Designing a minibinder against a bacterial DUF1579 protein

The site on this bacterial DUF1579 domain-containing protein poses a problem of mixed chemistry. Its strands place aromatic and aliphatic side chains beside charges of both signs, its loops expose backbone groups, and a largely hydrophobic helical stretch lies nearby. A binder has to cover the nonpolar surface while supplying partners for any polar groups it takes away from water. Every structure and effect described here comes from computational prediction, not measurement.

Target sequence: MSGRSWLAAAALLCLHGWALAAPPRDGSHDFDFDLGTWHTHTTRLVQPLSGAAEWREMDGLTIVRPLFGGRGNVAEYRAAGSAGAVELVALRLYHPQSGQWSIHFATPGVGVLGTPYGTGGARAGRVEFYDQEEFAGRQILVRFAIWSTGQDTAQSEQAFSADGGQTWETNWINRYTRSADGPPVKLPPP

Starting binder, 65 residues: MEYLLIIYDLNTGEIVTFESTEEEVEEFLEELKKRRYIKLKNPNNNVHIFRGPDGKIIKIIIIPI

The predicted pose of the binder on its target:
Amino acid sequence: MSGRSWLAAAALLCLHGWALAAPPRDGSHDFDFDLGTWHTHTTRLVQPLSGAAEWREMDGLTIVRPLFGGRGNVAEYRAAGSAGAVELVALRLYHPQSGQWSIHFATPGVGVLGTPYGTGGARAGRVEFYDQEEFAGRQILVRFAIWSTGQDTAQSEQAFSADGGQTWETNWINRYTRSADGPPVKLPPP
Amino acid sequence: MEYLLIIYDLNTGEIVTFESTEEEVEEFLEELKKRRYIKLKNPNNNVHIFRGPDGKIIKIIIIPI
């Protein structure tokens, strides 16, 4: 088979619900590190893509529970600081046909699930998700990345790019430390 | 230069992503034209939206890495 057309054929087969004979890699365990309860320290850029450097801090809790025996998970985030509180949910789902994950966000009061971000699995030691959005009348790219920084520590970041991915401005940082304060979360068996 | 090629099926919500060379991205886009996909929108150089002959709508995001 010609290598010139295999990429398009593989992509179209995956999107039409047809499974490939084998996905490029088994990514189903890429999120195992994130399961459990985490003390969360958040810093947020107040005005993304403005040149301003005002950051605000919040502290709270993130609880990540497995779904589907580990082929999905849900993270519930709650944090507060002097400027108020934030609550959100992130739903992560494994797509077995591609061996890749998606992430969906939701907030209370909006009441609908956000559109999914796509990922190529783990990259450079991070699980990364990308999408395109409109922000303040501009078309931007969004990157969300999350990774382990130690046995009981992890970090996530959101960044925007207004120049097609050539440069990225981080505007949300979560630093996680595993907590004994939440309910125990048992990892599914391998 | 290397890219992430992210392909959304807007009808089903399914997504697949590939690491691609510039040549592979160009070949992918040309293959869509050969398969009678018609460009609906190109809001910027990184985002392309096509309709296929079966009515499928796909969104393609191209990100340098």

At the outset, binder Leu4, Ile6 and Ile63 gather around target Tyr130. Binder Thr17 makes a backbone hydrogen bond to target Gln100, while binder Glu19 and Lys59 form salt bridges with target Arg123 and Asp131, respectively. All edits are to the binder, and each mutant is built from and compared with the parent sequence, meaning the best design so far.

1. Tyr8 to Arg, Asn46 to Ala and Lys56 to Arg give a better predicted binder. Position 8 gives up hydrogen bonds to target Tyr130 and Asp131. Ala46 loses a hydrogen bond to target Gly164 but adds nonpolar contact with Leu141, and position 56 moves from target His16 to Leu15. Binder Lys59 also gains a hydrogen bond to target Gln132. No single edit can take the credit, and all three enter the parent sequence.

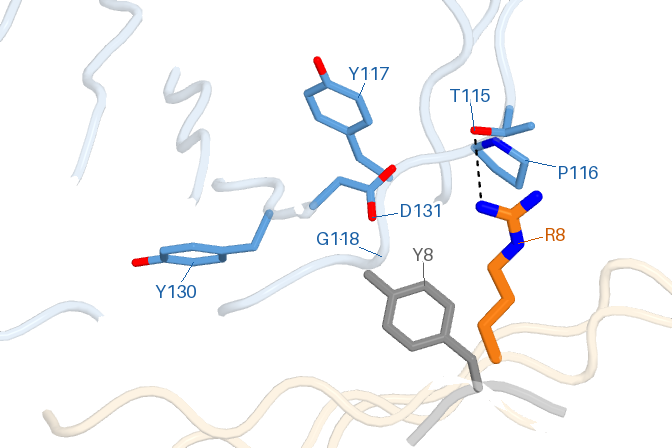
Tyr8 to Arg near target Pro116, Tyr130 and Asp131, with the old side chain gray, the new one orange and target residues blue. Dashes in these pictures mark polar contacts in a single prediction; the text goes by what most predictions agree on, which may be fewer bonds.

2. Phe18 to Tyr with Lys59 to Thr makes a poorer predicted binder. Tyr18 only grazes target Cys14, where Phe18 had no lasting contact. The short, neutral Thr59 loses the salt bridge to target Asp131 and the hydrogen bond to Gln132, and the binder shifts. Those losses may matter in this setting, but the edits are not separated.

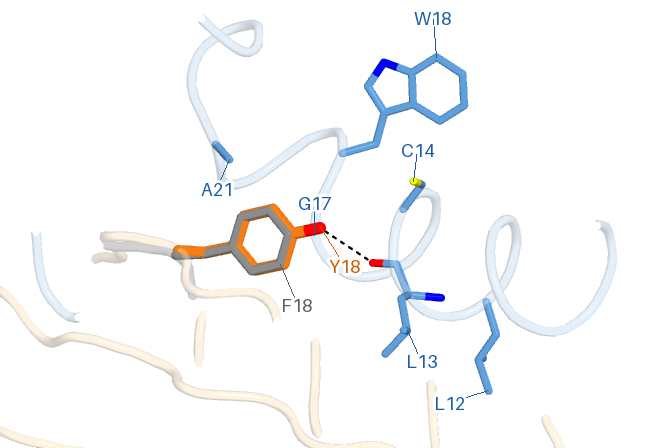
Phe18 to Tyr, with target Leu13, Cys14 and Trp18.

3. With Ile6 to Trp and Phe28 to Met, the mutant is a poorer predicted binder. Trp6 keeps the contact with target Tyr130, hydrogen bonds to its backbone and reaches Asp131, while position 28 stays off the target. However, the binder moves, and its Val16 and Ile63 leave target Ser98 and Leu141. The bulky indole may gain its contacts at its neighbours' expense.

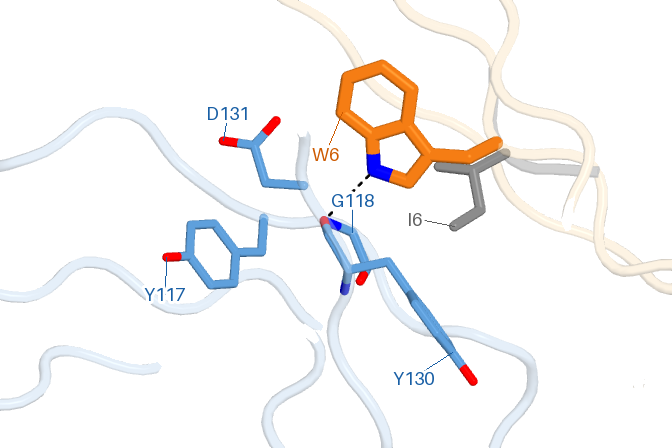
Ile6 to Trp beside target Tyr130 and Asp131.

4. Glu14 to Leu and Glu27 to Lys leave predicted binding about the same. Leu14 replaces a hydrogen bond to target His95 with packing against His95 and target Leu15, plausibly an even exchange. Position 27 only skims the target with either charge. The parent sequence is kept.

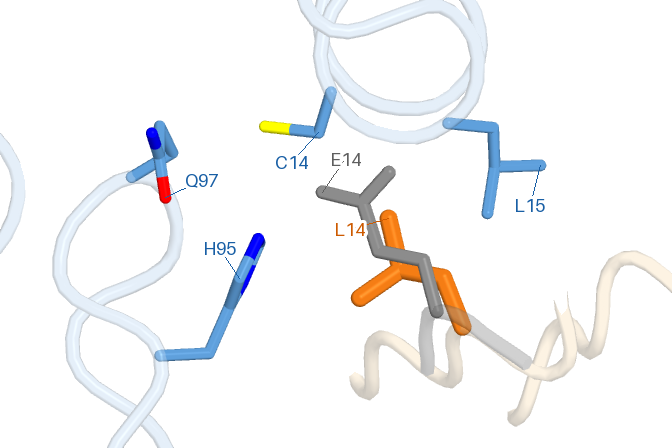
Glu14 to Leu near target Leu15 and His95.

5. The mutant carrying Glu23 to Leu, Lys59 to Arg and Pro64 to Thr is neither a better nor a poorer predicted binder. Arg59 preserves the positive charge and the salt bridge to target Asp131, though it loses Gln132. Thr64 sits more loosely on target Gly165 than proline did, and position 23 has no steady partner. None of these edits is retained.

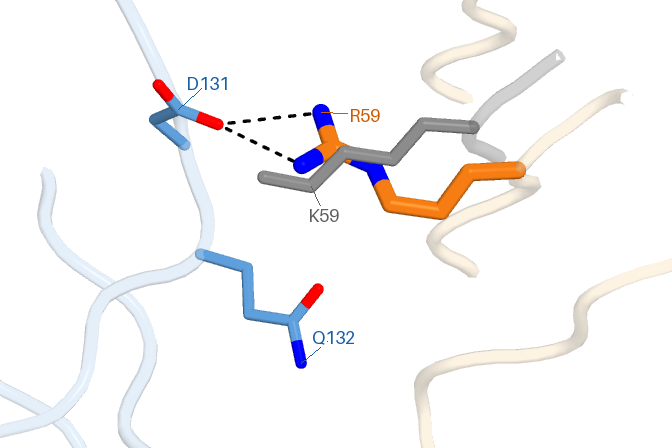
Lys59 to Arg, with target Asp131 and Gln132.

6. Glu14 to Thr plus Ile15 to Met makes little difference to predicted binding. Thr14 trades the hydrogen bond to target His95 for contact with target Leu15. Met15 lies against target Tyr117 and Gly118, as isoleucine did, and extends to Pro116. The His95 bond again appears replaceable, and the parent sequence stands.

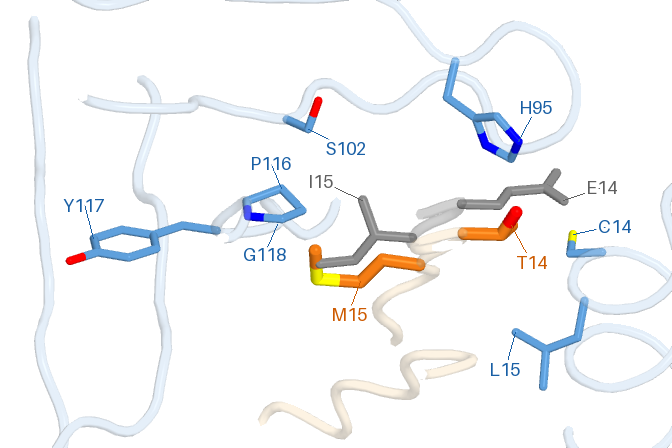
Ile15 to Met and Glu14 to Thr among target Leu15, His95, Pro116 and Tyr117.

7. Ser20 to Gln and Ile63 to Leu yield a poorer predicted binder. Gln20 adds only a glancing touch on target Ser5. Leu63 holds target Tyr130 but loses Leu141, and the binder shifts. Leucine and isoleucine have the same size but branch at different carbons, so shape may matter here.

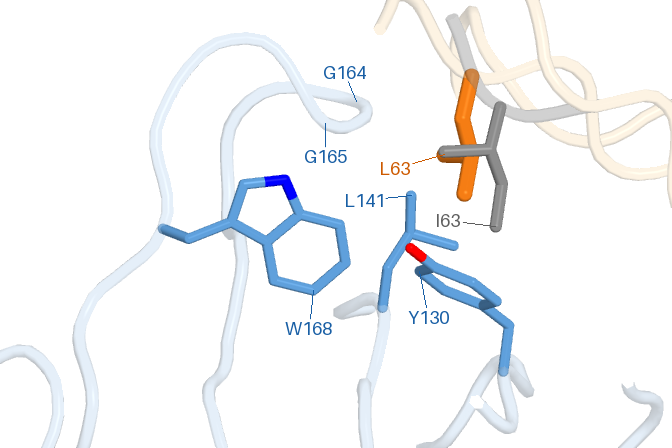
Ile63 to Leu, with target Tyr130, Leu141 and Trp168.

8. Combining Arg56 to Tyr with Ile62 to Arg produces a poorer predicted binder. Position 56 exchanges target Leu15 for His16, while position 62 just brushes target Gly164 in either form. These contacts do not explain the decline.

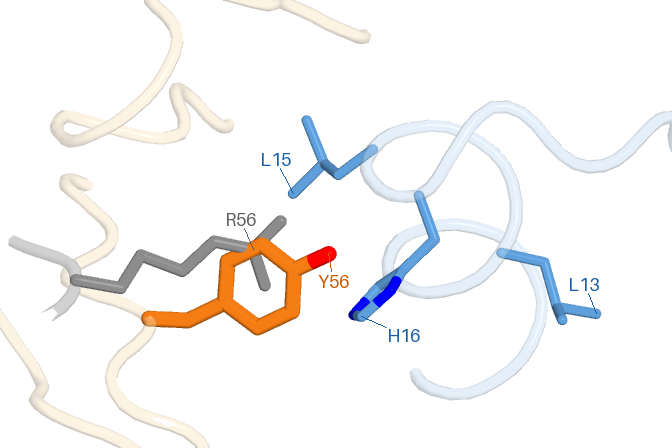
Arg56 to Tyr near target Leu13, Leu15 and His16.

9. Ile15 to Gly, on its own, makes a better predicted binder. The isoleucine's packing against target Tyr117 and Gly118 disappears, and glycine scarcely meets the target. Elsewhere, binder Arg8 gains a hydrogen bond to target Thr119, binder Asn44 gains one to the backbone of target Gln139, and binder Glu19 settles against target Arg123. Removing the side chain probably lets other groups seat more closely. Gly15 joins the parent sequence.

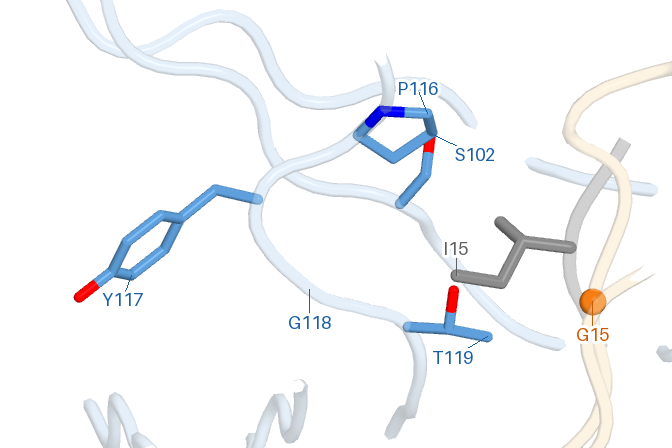
Ile15 to Gly beside target Tyr117, Gly118 and Thr119.

10. After Arg35 to Lys and Lys59 to Thr, predicted binding is essentially unchanged. Lys35 keeps contact with target Trp18 and adds a hydrogen bond to the backbone of target Gly17. Thr59 forfeits the salt bridge to target Asp131, while binder Thr17 gains a hydrogen bond to target Gln100. The bridge thus seems dispensable here, or its loss is offset. Neither edit is kept.

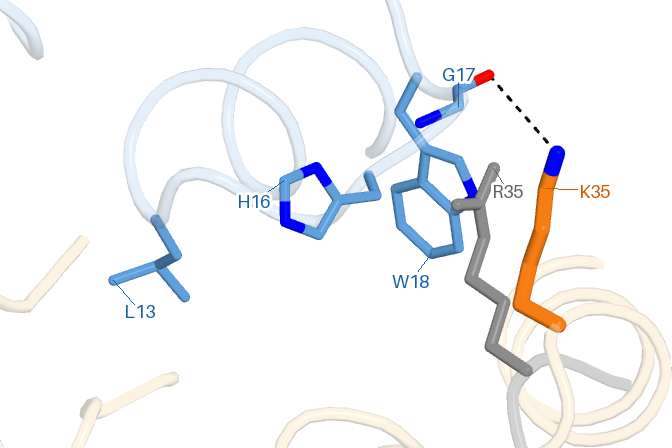
Arg35 to Lys, with target Gly17 and Trp18.

11. Asp9 to Leu with Gly13 to Val gives a far poorer predicted binder. Position 9 remains marginal. Val13 presses against target His95, Ser102 and Thr119, where glycine only grazed Pro116. New hydrogen bonds form to target Gln100, but binder Glu14 and Val16 lose their hold on target His95 and Ser98. Valine may crowd this strand or resist a backbone shape that glycine permits, although the loss of Asp9 could also contribute.

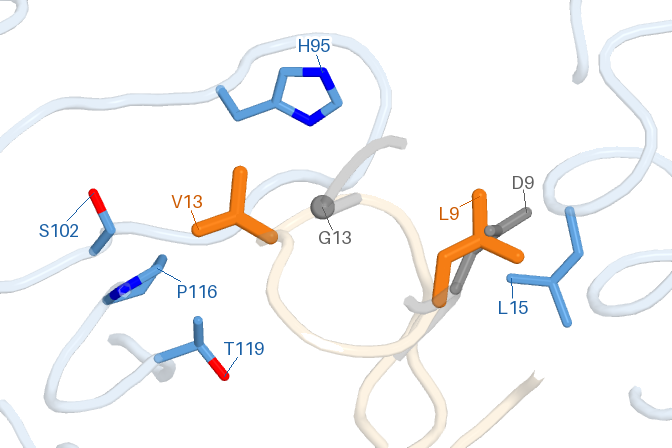
Gly13 to Val and Asp9 to Leu near target Leu15, His95, Ser102 and Thr119, with the old binder laid onto the new pose.

12. Phe18 to Met, Phe28 to Tyr and Glu31 to Ile result in a comparable predicted binder. Position 18 moves from target Ala8 to Leu7, position 28 loses its packing against target Ala9, and position 31 has no steady contact either way. These contacts with the target's helical stretch appear adaptable. The parent sequence stays.

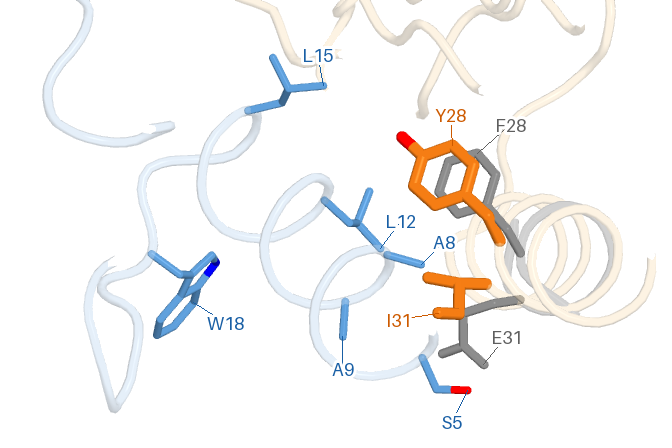
Phe28 to Tyr and Glu31 to Ile, with target Ala8, Ala9 and Leu15.

13. With Pro43 to Leu and Asn45 to Glu, the mutant is a better predicted binder. Leu43 rests on target Gln132, whereas proline hardly reached Gln139. Asn45 had no steady partner, but the longer Glu45 lies along target Asp163 and Gly164 and hydrogen bonds to the Gly164 backbone. Binder Tyr37 also gains a hydrogen bond to target His16. Either edit may be responsible, and both are carried forward.

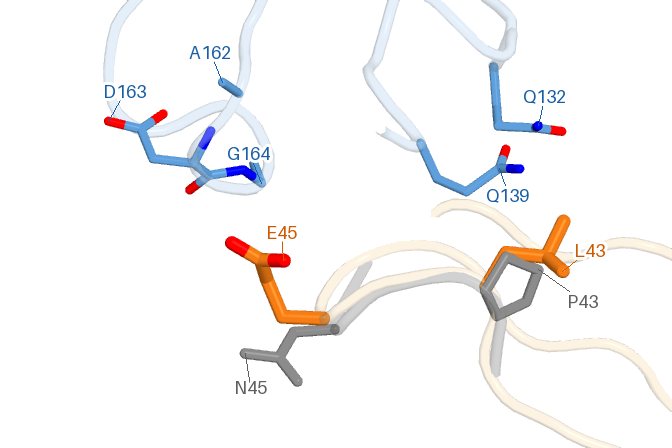
Asn45 to Glu and Pro43 to Leu near target Gln132, Gln139, Asp163 and Gly164.

14. Glu19 to Gly, Leu43 to Phe and Ile63 to Leu together make a far poorer predicted binder. Gly19 loses both the salt bridge and the packing with target Arg123. Phe43 moves from target Gln132 to Gln139, and Leu63 again misses target Leu141. The hydrogen bonds from binder Tyr37 and Glu45 also vanish. The lost charge pair is a plausible cause, but one of several.

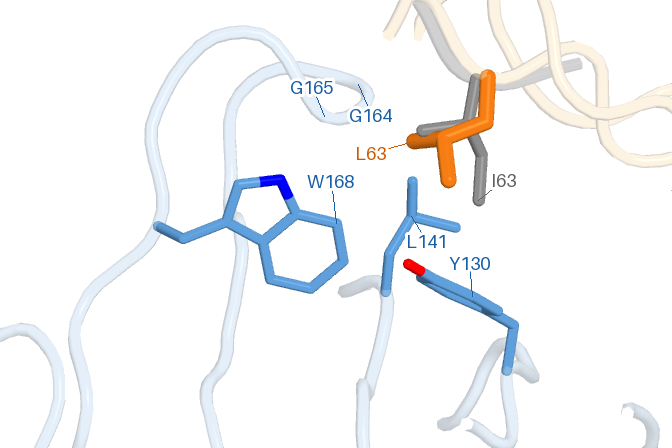
Ile63 to Leu among target Tyr130, Leu141, Gly165 and Trp168.

15. The mutant with Glu24 to Leu and Glu45 to Arg is a poorer predicted binder. Leu24 loses contact with target Arg4. Arg45 merely skirts target Asp163, despite their opposite charges, and lacks the hydrogen bond to target Gly164. This suggests that the loop suits a hydrogen bond acceptor more than a positive charge.

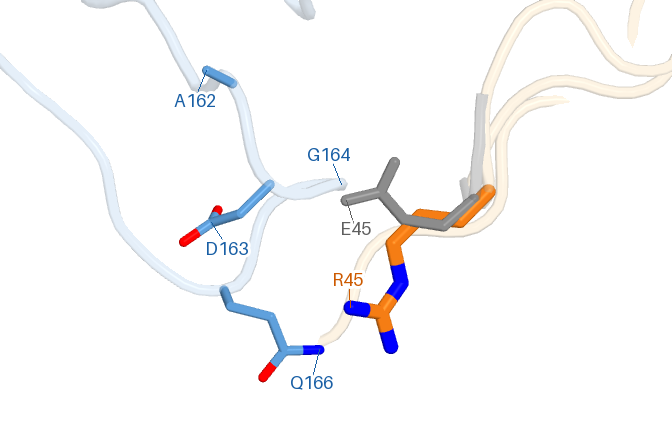
Glu45 to Arg beside target Asp163, Gly164 and Gln166.

16. Tyr37 to Met and Glu45 to Phe produce a far poorer predicted binder. Met37 loses the hydrogen bond to target His16. Phe45 still covers target Asp163 and Gly164, but its ring cannot supply glutamate's hydrogen bond, and binder Asn44 loses its bond to target Gln139. Packing alone apparently does not replace these polar links.

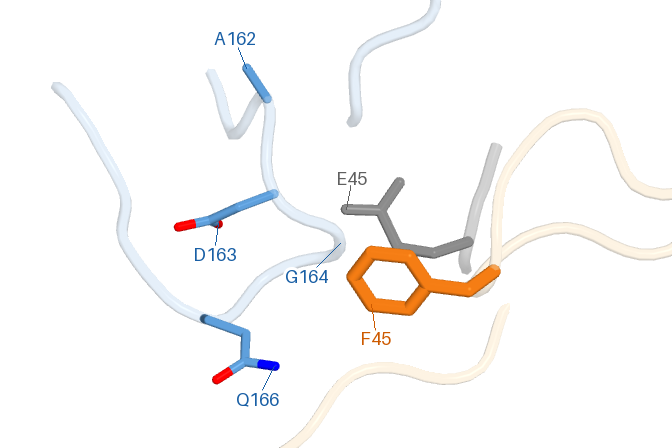
Glu45 to Phe, with target Asp163, Gly164 and Gln166.

17. Ile6 to Val plus Ile65 to Glu yields a better predicted binder. The smaller Val6 keeps target Tyr130 and adds Thr119. Glu65 forms a salt bridge with target Arg123, which isoleucine only brushed. The binder shifts, and its Gly13 gains a backbone hydrogen bond to target Tyr117, while some contacts near the target's N-terminus lapse. Closer fit and charge pairing may both help, and both edits enter the parent sequence.

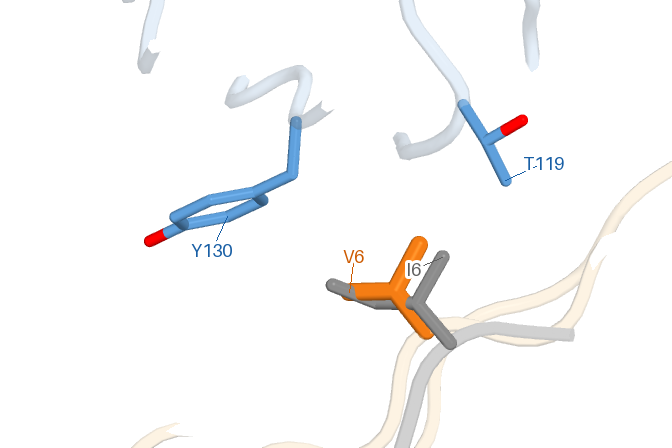
Ile6 to Val near target Thr119 and Tyr130.

18. Leu4 to Ile, Val16 to Leu and Phe18 to Val give a poorer predicted binder. Ile4 retains target Arg123 and Tyr130, but Leu16 loses target Ala9 and the smaller Val18 loses target Trp6. Binder Arg8 also gives up its hydrogen bonding to target Tyr117. Looser packing against the helix may therefore disturb more distant contacts.

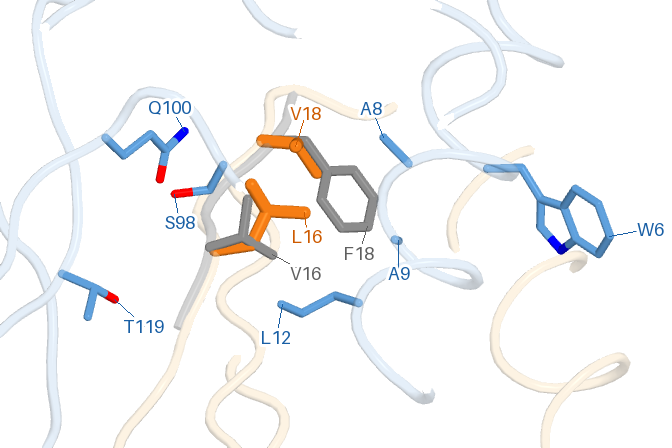
Val16 to Leu and Phe18 to Val, with target Trp6, Ala9 and Ser98.

The best design overall is mutant 17, a far better predicted binder than the start, with a confidently modelled interface. It carries Val6, Arg8, Gly15, Leu43, Glu45, Ala46, Arg56 and Glu65.

Final sequence: MEYLLVIRDLNTGEGVTFESTEEEVEEFLEELKKRRYIKLKNLNEAVHIFRGPDGRIIKIIIIPE

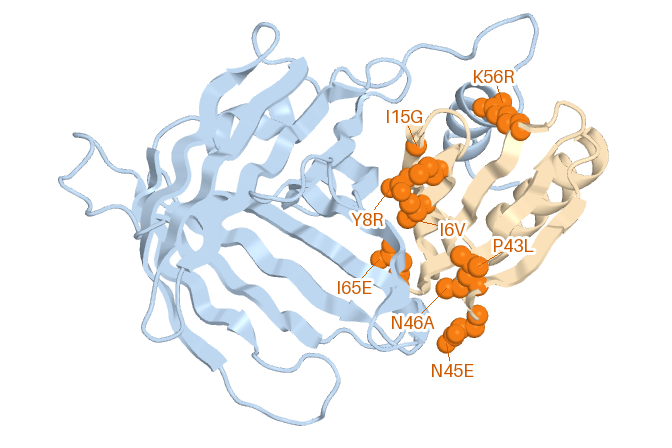
The final complex, with the target pale blue, the binder pale orange and side chains that differ from the start as orange spheres.

For this target, the predictions favor an aliphatic patch of moderate size over target Tyr130 and Leu141, supplied by binder Leu4, Val6, Ile61 and Ile63. Complementary charges surround it: binder Glu19 and Glu65 meet target Arg123, and binder Arg8 and Lys59 meet target Asp131, although Lys59 can be replaced in some settings.

Along the binder's second strand, the predictions favor glycine at positions 13 and 15, with Thr17 hydrogen bonding to target Gln100 and the nonpolar Val16 and Phe18 meeting the target helix. They also favor polar side chains that can bond to the target's backbone, as binder Asn44 and Glu45 do at target Gln139 and Gly164. Binder position 14 appears tolerant.

The predictions argue against a large ring at binder position 6, valine at 13, leucine at 63, and removal of the glutamates at 19 and 45. Only the benefit of Gly15 is isolated by a single edit, so the other preferences remain inferences from grouped edits and modelled contacts.